The target is a DUF2922 domain-containing protein from Vagococcus, possibly just one domain of it: MKKLRMVFLNADGKKVTFNQTNCHQELTGEVVKGFMDGVAALKLISKDGILQYELPQSADYVETIVTELF

The starting binder is a nanobody, numbered sequentially along its chain rather than by an antibody scheme: QVQLVQSGGGLVQAGGSLRLSCAASVRLSDFFIMGWYRQAPGKQRELVADITNDGDTNYADSGKGRFTISRDNAKNTVYLQMNRLKPEDTAVYYCHAVWLEGGFHRAWGQGTQVTVSS

A model of the two together, with the target as the first chain:
């Protein structure tokens, strides 16, 4: 099952990555971007005064496939 | 419909401790972030602490070092442990959750009064 990986920039311009494992598997880029914009607009989380979810940067689905050889 | 049901508030002497609970009607892994806000009379609602799906925690300066947010995924419950309580911690505390379900969604708990007497 794919996880949704969402990357924000914090207020210092560094990447903050969040992985959502229990998510709808076929969300569009528009829907995900809208969600990330909503999160950024809340200004919820500051770590040591640095807003963590300031700027949506990217999002993708990630799947790990393990093929056992022995 | 997501529901957040709070418990654990009340009256406590300064220096005491309380643990607030917030039980969710869905799995905690369905949320992007959960947290606690508080609102004192005549003041704006302010963030106290939050915890992401993957366990990253953040604290407002007012409770840093005294408050601990945690979760129990088996019970679908998020906790706020509040130690060394001060009269200025007196407020209504609200559980909050944000999630992605075809769009941006959020919910609030019903609120729990915490009163700290000197």
């Amino acid at each position: 099952m794919k996880k949704l990986r969402m990357v924000f920039l914090n207020a210092d311009g560094k990447k903050v990555t969040f992985n959502q494992t229990n998510c709808h598997q076929e969300l569009t880029g528009e829907v995900v971007k809208g969600f990330m914009d909503g999160v950024a607009a809340l200004k919820l989380i500051s770590k040591d005064g640095i807003l963590q979810y300031e700027l949506p940067q990217s999002a993708d689905y990630v799947e790990t496939i393990v093929t056992e050889l022995f | 419909q997501v529901q957040l049901v709070q418990s654990g508030g009340g009256l406590v002497q300064a220096g005491g401790s309380l643990r607030l609970s917030c039980a969710a009607s869905v799995r905690l892994s369905d949320f992007f972030i959960m947290g606690w806000y508080r609102q004192a009379p005549g003041k704006q609602r302010e963030l106290v602490a939050d915890i992401t799906n993957d366990g990253d925690t953040n604290y407002a300066d007012s409770g840093k070092g005294r408050f601990t947010i945690s979760r129990d995924n088996a019970k679908n419950t998020v906790y706020l442990q509040m130690n060394r309580l001060k009269p200025e911690d007196t407020a209504v505390y609200y559980c909050h959750a944000v999630w992605l379900e075809g769009g941006f969604h959020r919910a609030w708990g019903q609120g729990t009064q915490v009163t700290v007497s000197s």

The site on the target combines a largely hydrophobic helical face (V31, V32, F35, G38, V39, L42), strand residues (L4, M6, F8, F18, Q20) and loop residues (T21, N22, H24, L27, L44 to K47, Y53). At the outset, the binder's CDR1 and CDR2 meet the strands, while CDR3 lies along the helical face. All structures and binding effects here are computed, and none is measured.

## Positions 32 and 104

What happens when the binder takes F32L in CDR1 and F104V in CDR3? Predicted affinity falls. In the starting design, F32 nestles among the target's M6, F18, F35, V39 and Y53, and F104 covers its F35, G38, V39 and L42. With both rings replaced by smaller side chains, the binder has no reliable placement. Lost hydrophobic packing is a likely cause, though neither swap is isolated. The starting design remains the running best.

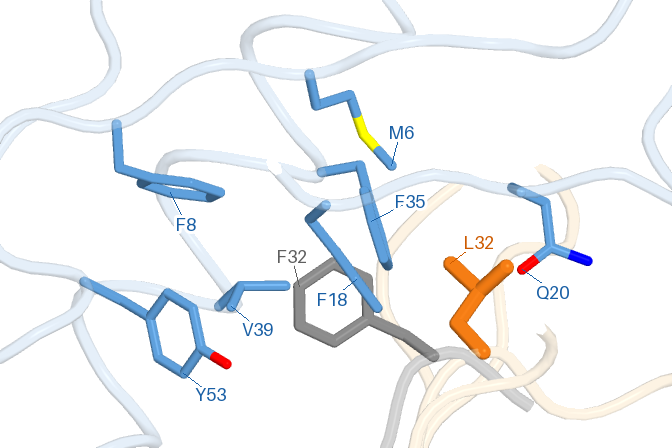
F32L near the target's M6, F18, F35, V39 and Y53, with the old side chain gray, the new one orange and target residues blue. Only one of the repeated predictions is pictured each time, with dashes for its possible hydrogen bonds; only those that persist from model to model count as bonds in the text.

## Positions 30 and 53

How does the binder fare with D30P in CDR1 and N53S in CDR2? Predicted affinity stays about level. The binder's D30 only grazes the target's Q20 and N22, whereas P30 makes a backbone hydrogen bond to Q20. Serine gives up N53's hydrogen bond to Q20 and most of its contact with the target's F18. Elsewhere, the binder's S29 loses its bond to Q20, while its I33 reaches the target's Y53 and its N58 bonds to the backbone of the target's S46. Gains and losses appear to cancel, and neither swap is kept.

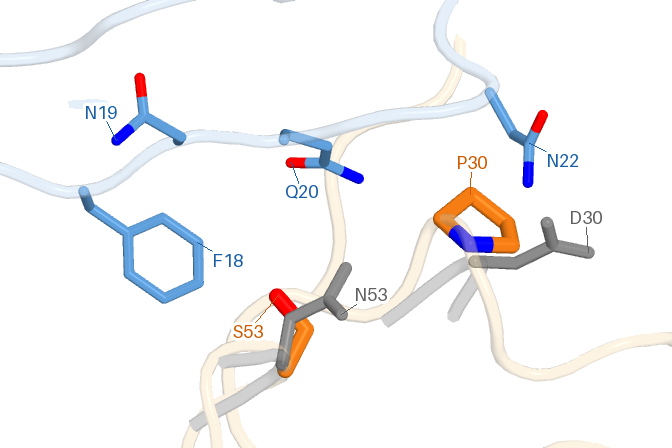
D30P and N53S beside the target's F18, Q20 and N22.

## Positions 100 and 104

What do L100V and F104S do to the binder's CDR3? Predicted affinity decreases, and the pair is dropped. The binder's L100 rests against the target's L27 and F35, with F104 further along the helical face. After the swaps, the complex cannot be modelled with confidence. A shorter valine and a small polar serine probably leave this greasy surface poorly covered, but their shares cannot be separated.

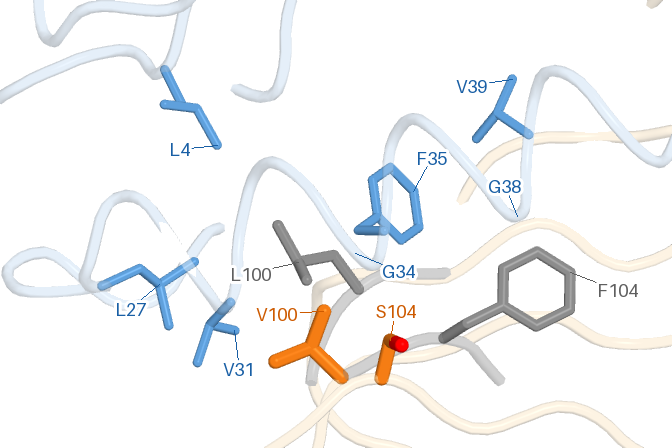
L100V and F104S with the target's L27, F35, G38 and V39.

## Leucine at 104

And if F104L is the binder's only swap? Predicted affinity hardly moves. Leucine meets the same target residues as phenylalanine, F35, G38, V39 and L42, and the binder's R106 now leans on L42 too. This suggests that the patch needs hydrophobic bulk but not necessarily a ring. The running best keeps F104.

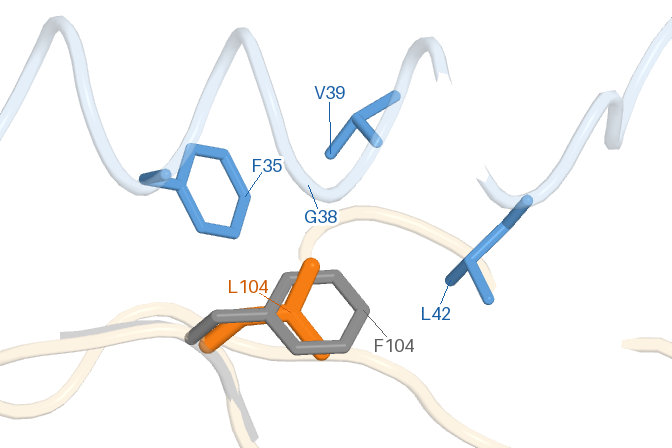
F104L against the target's F35, G38, V39 and L42.

## Position 50

What comes of D50L in the binder's CDR2? There is no clear change in predicted affinity. Aspartate only brushes the target's L44, while leucine settles against L44 and I45. The chemistry looks well matched, yet the added contact brings no evident benefit, and the swap is set aside.

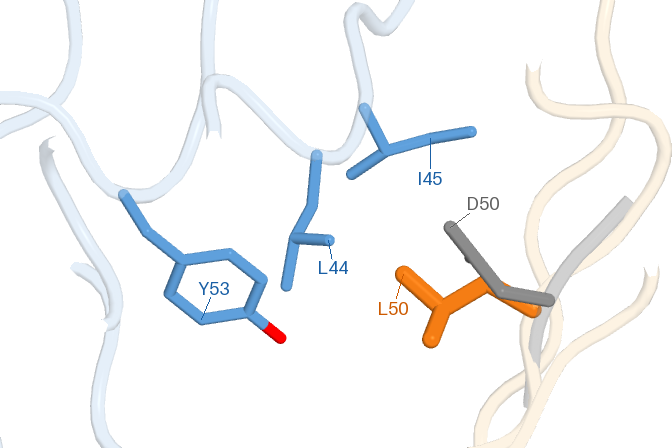
D50L next to the target's L44 and I45.

## Tryptophan at 104

How does F104W in the binder's CDR3 compare? Predicted affinity falls, so F104 stays. Phenylalanine lies over the target's F35, G38, V39 and L42, but tryptophan leaves the binder's position uncertain. The target's G38 has no side chain and plausibly leaves a shallow hollow, roomy enough for leucine or phenylalanine but not for a double ring.

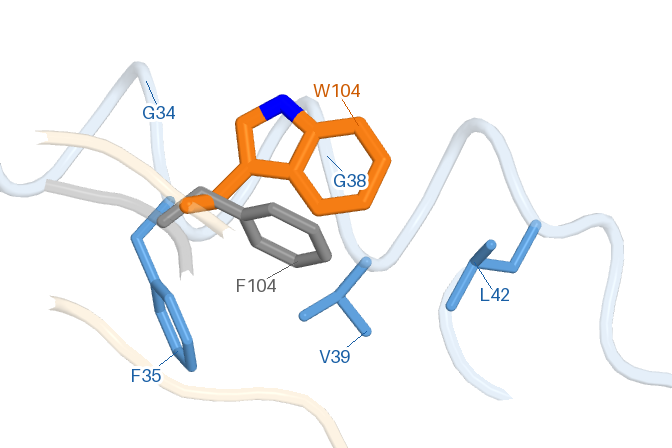
F104W by the target's F35, G38, V39 and L42.

## Positions 56 and 96

What follows from D56N in the binder's CDR2 with H96I in its CDR3? Predicted affinity is essentially unchanged. Position 56 has no lasting target contact either way, and I96 just reaches the target's L42, where histidine made no steady contact. The binder's framework Y37 gains a hydrogen bond to the backbone of L42, and its L47 meets the target's L44 and I45. However, the binder's S29, F32 and N53 let go of the target's Q20, Y53 and F18, respectively. Contact seems to shift rather than grow, and the pair is not adopted.

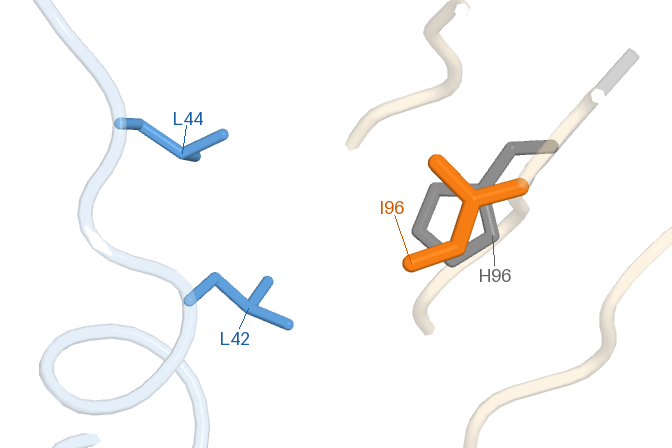
H96I near the target's L42 and L44.

## Position 29

What is the effect of S29E in the binder's CDR1? Predicted affinity rises, making this design the running best. Glutamate keeps serine's backbone hydrogen bond to the target's Q20 but loses the bond to N22. Over in CDR2, the binder's T57 gains a backbone hydrogen bond to the target's K47. The local contacts do not explain the rise, which may reflect a small shift in how the binder sits.

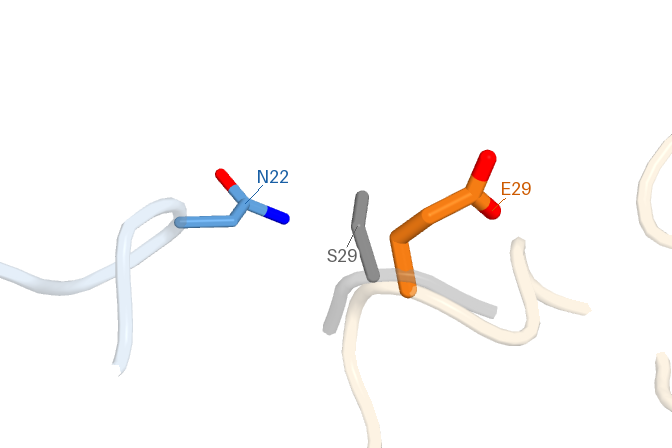
S29E beside the target's N22.

## Positions 99 and 103

Where do W99L and G103M in the binder's CDR3 lead? Predicted affinity decreases, and both are discarded. The binder's W99 only skims the target's F35, and G103 skims its V31 and F35. With the swaps, no dependable binding arrangement emerges. Either original residue might support the loop's shape, since glycine permits unusual backbone angles and tryptophan can brace its neighbours.

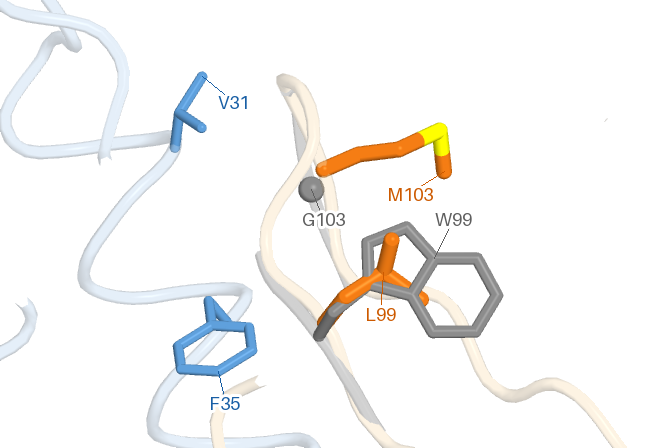
W99L and G103M near the target's V31 and F35.

## Positions 56 and 103

What if the binder carries D56N in CDR2 and G103L in CDR3? Predicted affinity falls sharply, and the running best stands. The binder's D56 by now forms a salt bridge with the target's K47, which neutral asparagine cannot make, and G103 lightly touches the target's V31 and F35. The new design has no trustworthy placement. D56N was tolerated alongside H96I, when there was no bridge to lose, and both designs that replace G103 fare worse. Lost charge and a crowded loop could each contribute.

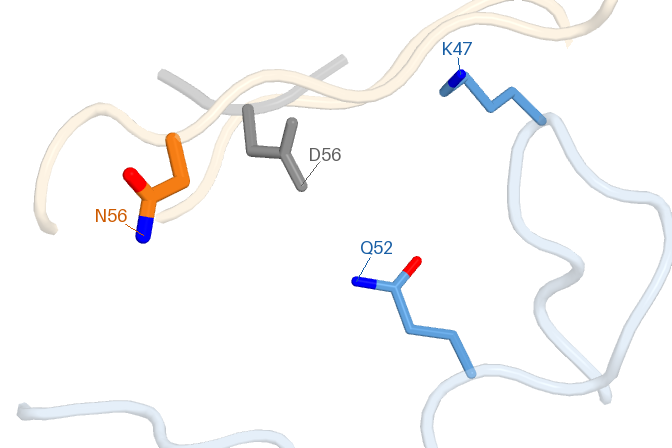
D56N with the target's K47 and Q52.

## Position 101

What does E101D change in the binder's CDR3? Predicted affinity holds steady. Glutamate has no persistent target contact, and aspartate merely brushes the target's H24. Shortening a side chain on the fringe while keeping its charge seems to matter little. E101 is retained.

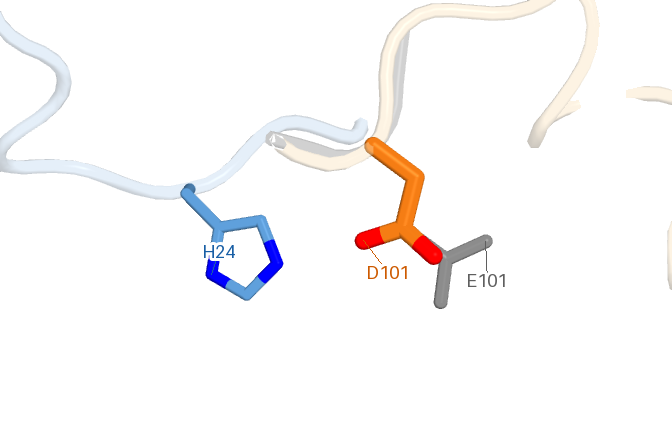
E101D near the target's H24.

## Position 53

How does N53S in the binder's CDR2 perform alone? Predicted affinity increases, and the swap joins the running best. The binder's N53 at this stage lies against the target's F18, without its earlier bond to Q20. Serine scarcely reaches F18, and the binder's D54 moves against that ring instead. The smaller residue may let the loop settle. Its earlier neutral result came with D30P, when N53 still had a hydrogen bond to lose.

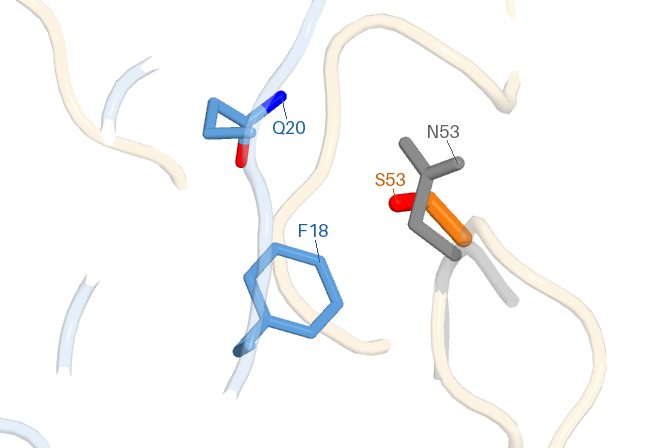
N53S beside the target's F18 and Q20.

## Positions 100 and 102

What do L100I and G102Y in the binder's CDR3 bring? Predicted affinity rises, and both are carried forward. Isoleucine keeps leucine's contacts with the target's L27 and F35 and adds its V32. Glycine only grazed the target's V31, whereas tyrosine lies against its H24 and L27 and hydrogen bonds to H24. The binder's L47 and N58 also meet the target's I45, with N58 leaving the target's S46 and K47. Broader coverage around the helical face probably helps, though neither swap can claim the credit alone.

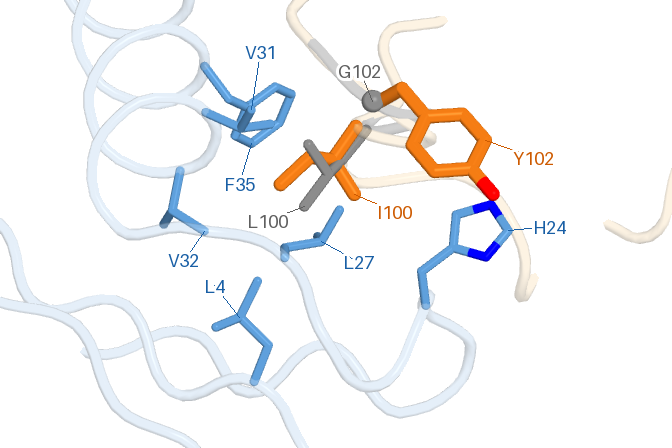
L100I and G102Y among the target's H24, L27, V31, V32 and F35.

## Position 31

What results from F31Y in the binder's CDR1? Predicted affinity falls steeply, and the swap is rejected. Both residues make only faint contact with the target's Q20, so the contacts offer no explanation. One possibility is that the added hydroxyl disturbs packing within the binder, next to its F32.

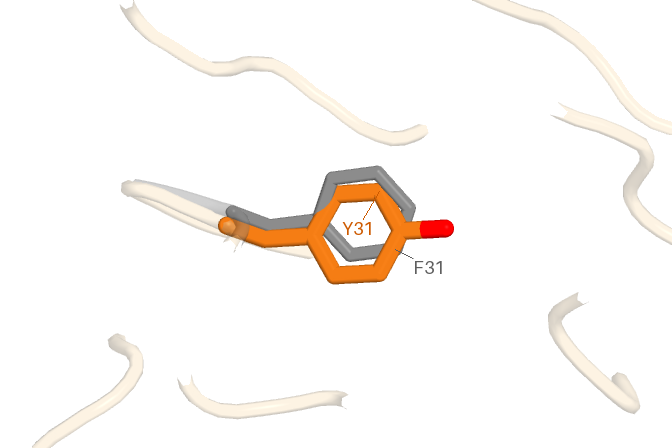
F31Y, with no target residue close enough to be drawn.

## Position 30

How does the binder respond to D30G in CDR1? Predicted affinity remains much the same. Aspartate now hydrogen bonds to the target's N22, while glycine only brushes Q20 and N22. That bond appears dispensable, perhaps because water competes for it. The running best is unchanged.

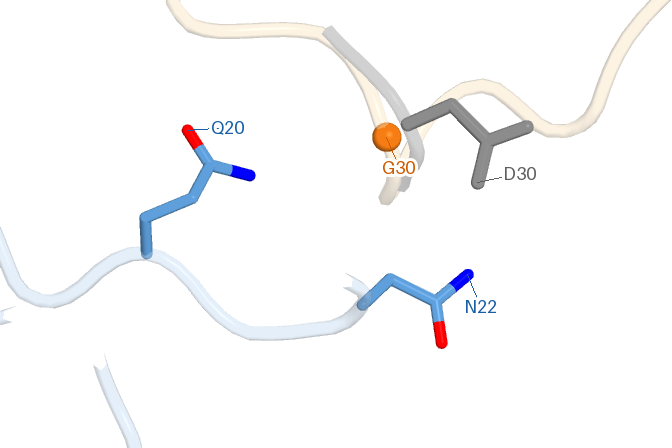
D30G near the target's Q20 and N22.

## Position 99

What about W99I in the binder's CDR3? Predicted affinity decreases, so W99 stays. Both side chains just skim the target's F35, and the binder's R106 even gains contact with the target's L42. These contacts do not account for the loss. Together with the design containing W99L, the result suggests that tryptophan helps hold CDR3 in shape.

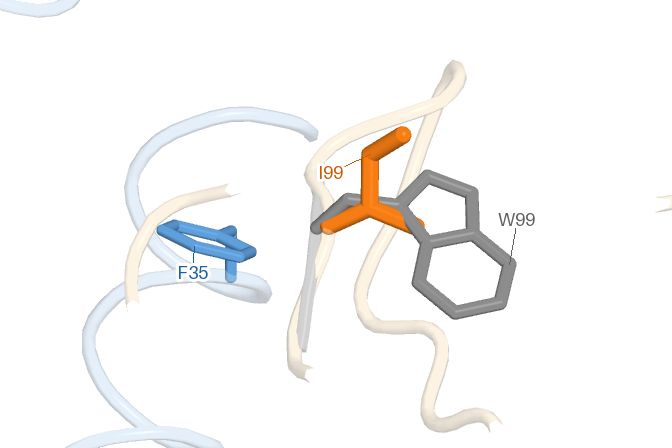
W99I beside the target's F35.

## Positions 30 and 50

What happens with D30N in the binder's CDR1 and D50Q in its CDR2? Predicted affinity increases, and this becomes the running best. Asparagine preserves aspartate's hydrogen bond to the target's N22. D50 only grazed the target's L44 and I45, but glutamine lies along I45 and hydrogen bonds to its backbone. The binder's F32 also reaches the target's F8. Glutamine offers a polar bond that leucine could not, which may matter, although D30N prevents a clean attribution.

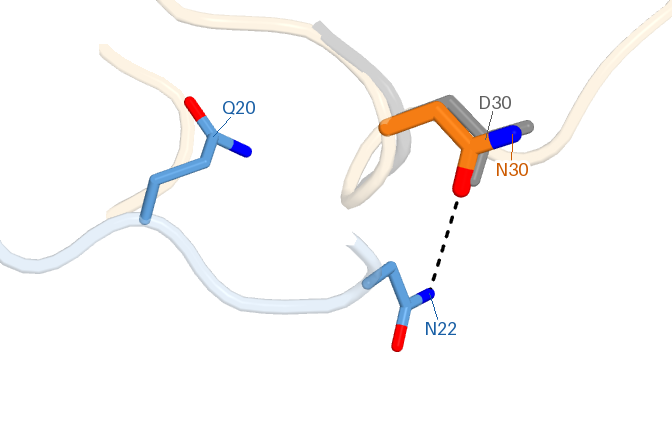
D30N next to the target's Q20 and N22.

## Positions 33 and 58

How do I33V in the binder's CDR1 and N58D in its CDR2 turn out? Predicted affinity rises, and both are kept. Valine loosens isoleucine's contact with the target's L44. Aspartate retains asparagine's contact with the target's I45, and adds packing and a salt bridge with its K47. The charge pairing is a plausible source of the gain, but the swaps are not tested separately.

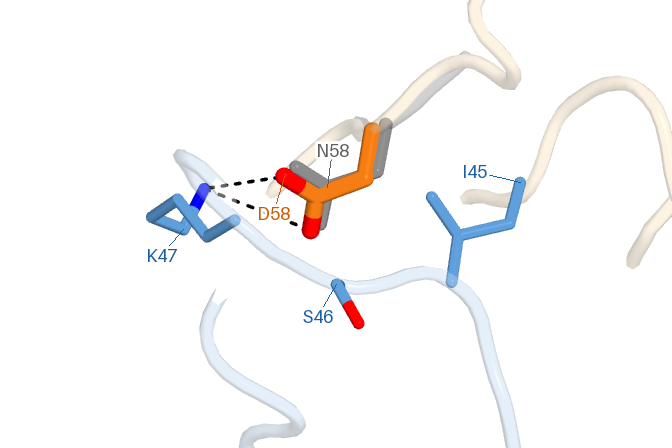
N58D with the target's I45, S46 and K47.

## What the target wants

The best design overall has this sequence: QVQLVQSGGGLVQAGGSLRLSCAASVRLENFFVMGWYRQAPGKQRELVAQITSDGDTDYADSGKGRFTISRDNAKNTVYLQMNRLKPEDTAVYYCHAVWIEYGFHRAWGQGTQVTVSS

It carries S29E, D30N, I33V, D50Q, N53S, N58D, L100I and G102Y. Its interface is modelled with confidence, and its predicted affinity is far above that of the starting design.

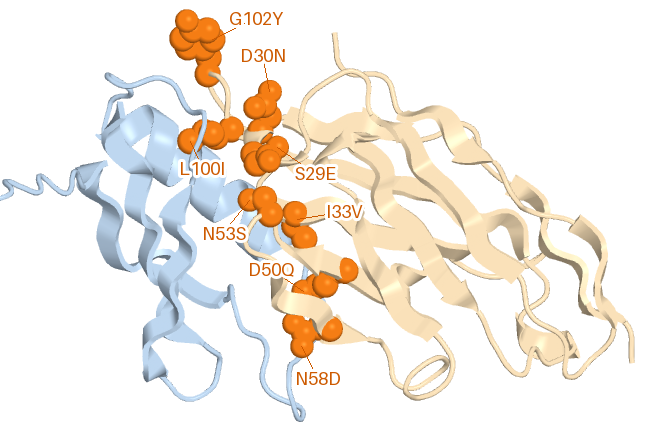
The whole final complex, with the target pale blue, the binder pale orange and side chains that differ from the start as orange spheres.

The predictions favor a hydrophobic centre. The binder's F32 sits among the target's M6, F8, F18, F35, V39 and Y53, while the binder's V98, I100 and F104 cover the helical face around F35. Phenylalanine or leucine suits position 104, and Y102 extends the interface with a ring and a hydrogen bond to the target's H24.

At the edges, they favor matched polar groups. The binder's acidic D56 and D58 pair with the target's K47, and its Q50 bonds to the backbone of the target's I45, which the framework L47 also contacts. In CDR1, the backbones of E29 and F31 bond to the target's Q20, while position 30 tolerates variety. A small serine at binder position 53 does well, with T52 and D54 against the target's F18.

The predictions argue against tryptophan at binder position 104, tyrosine at 31 and replacing W99, even though F31 and W99 make little contact with the target. On the evidence of paired swaps only, they also discourage shrinking 104 together with 32 or 100, putting a bulky residue at 103, and neutralizing D56 once it pairs with the target's K47.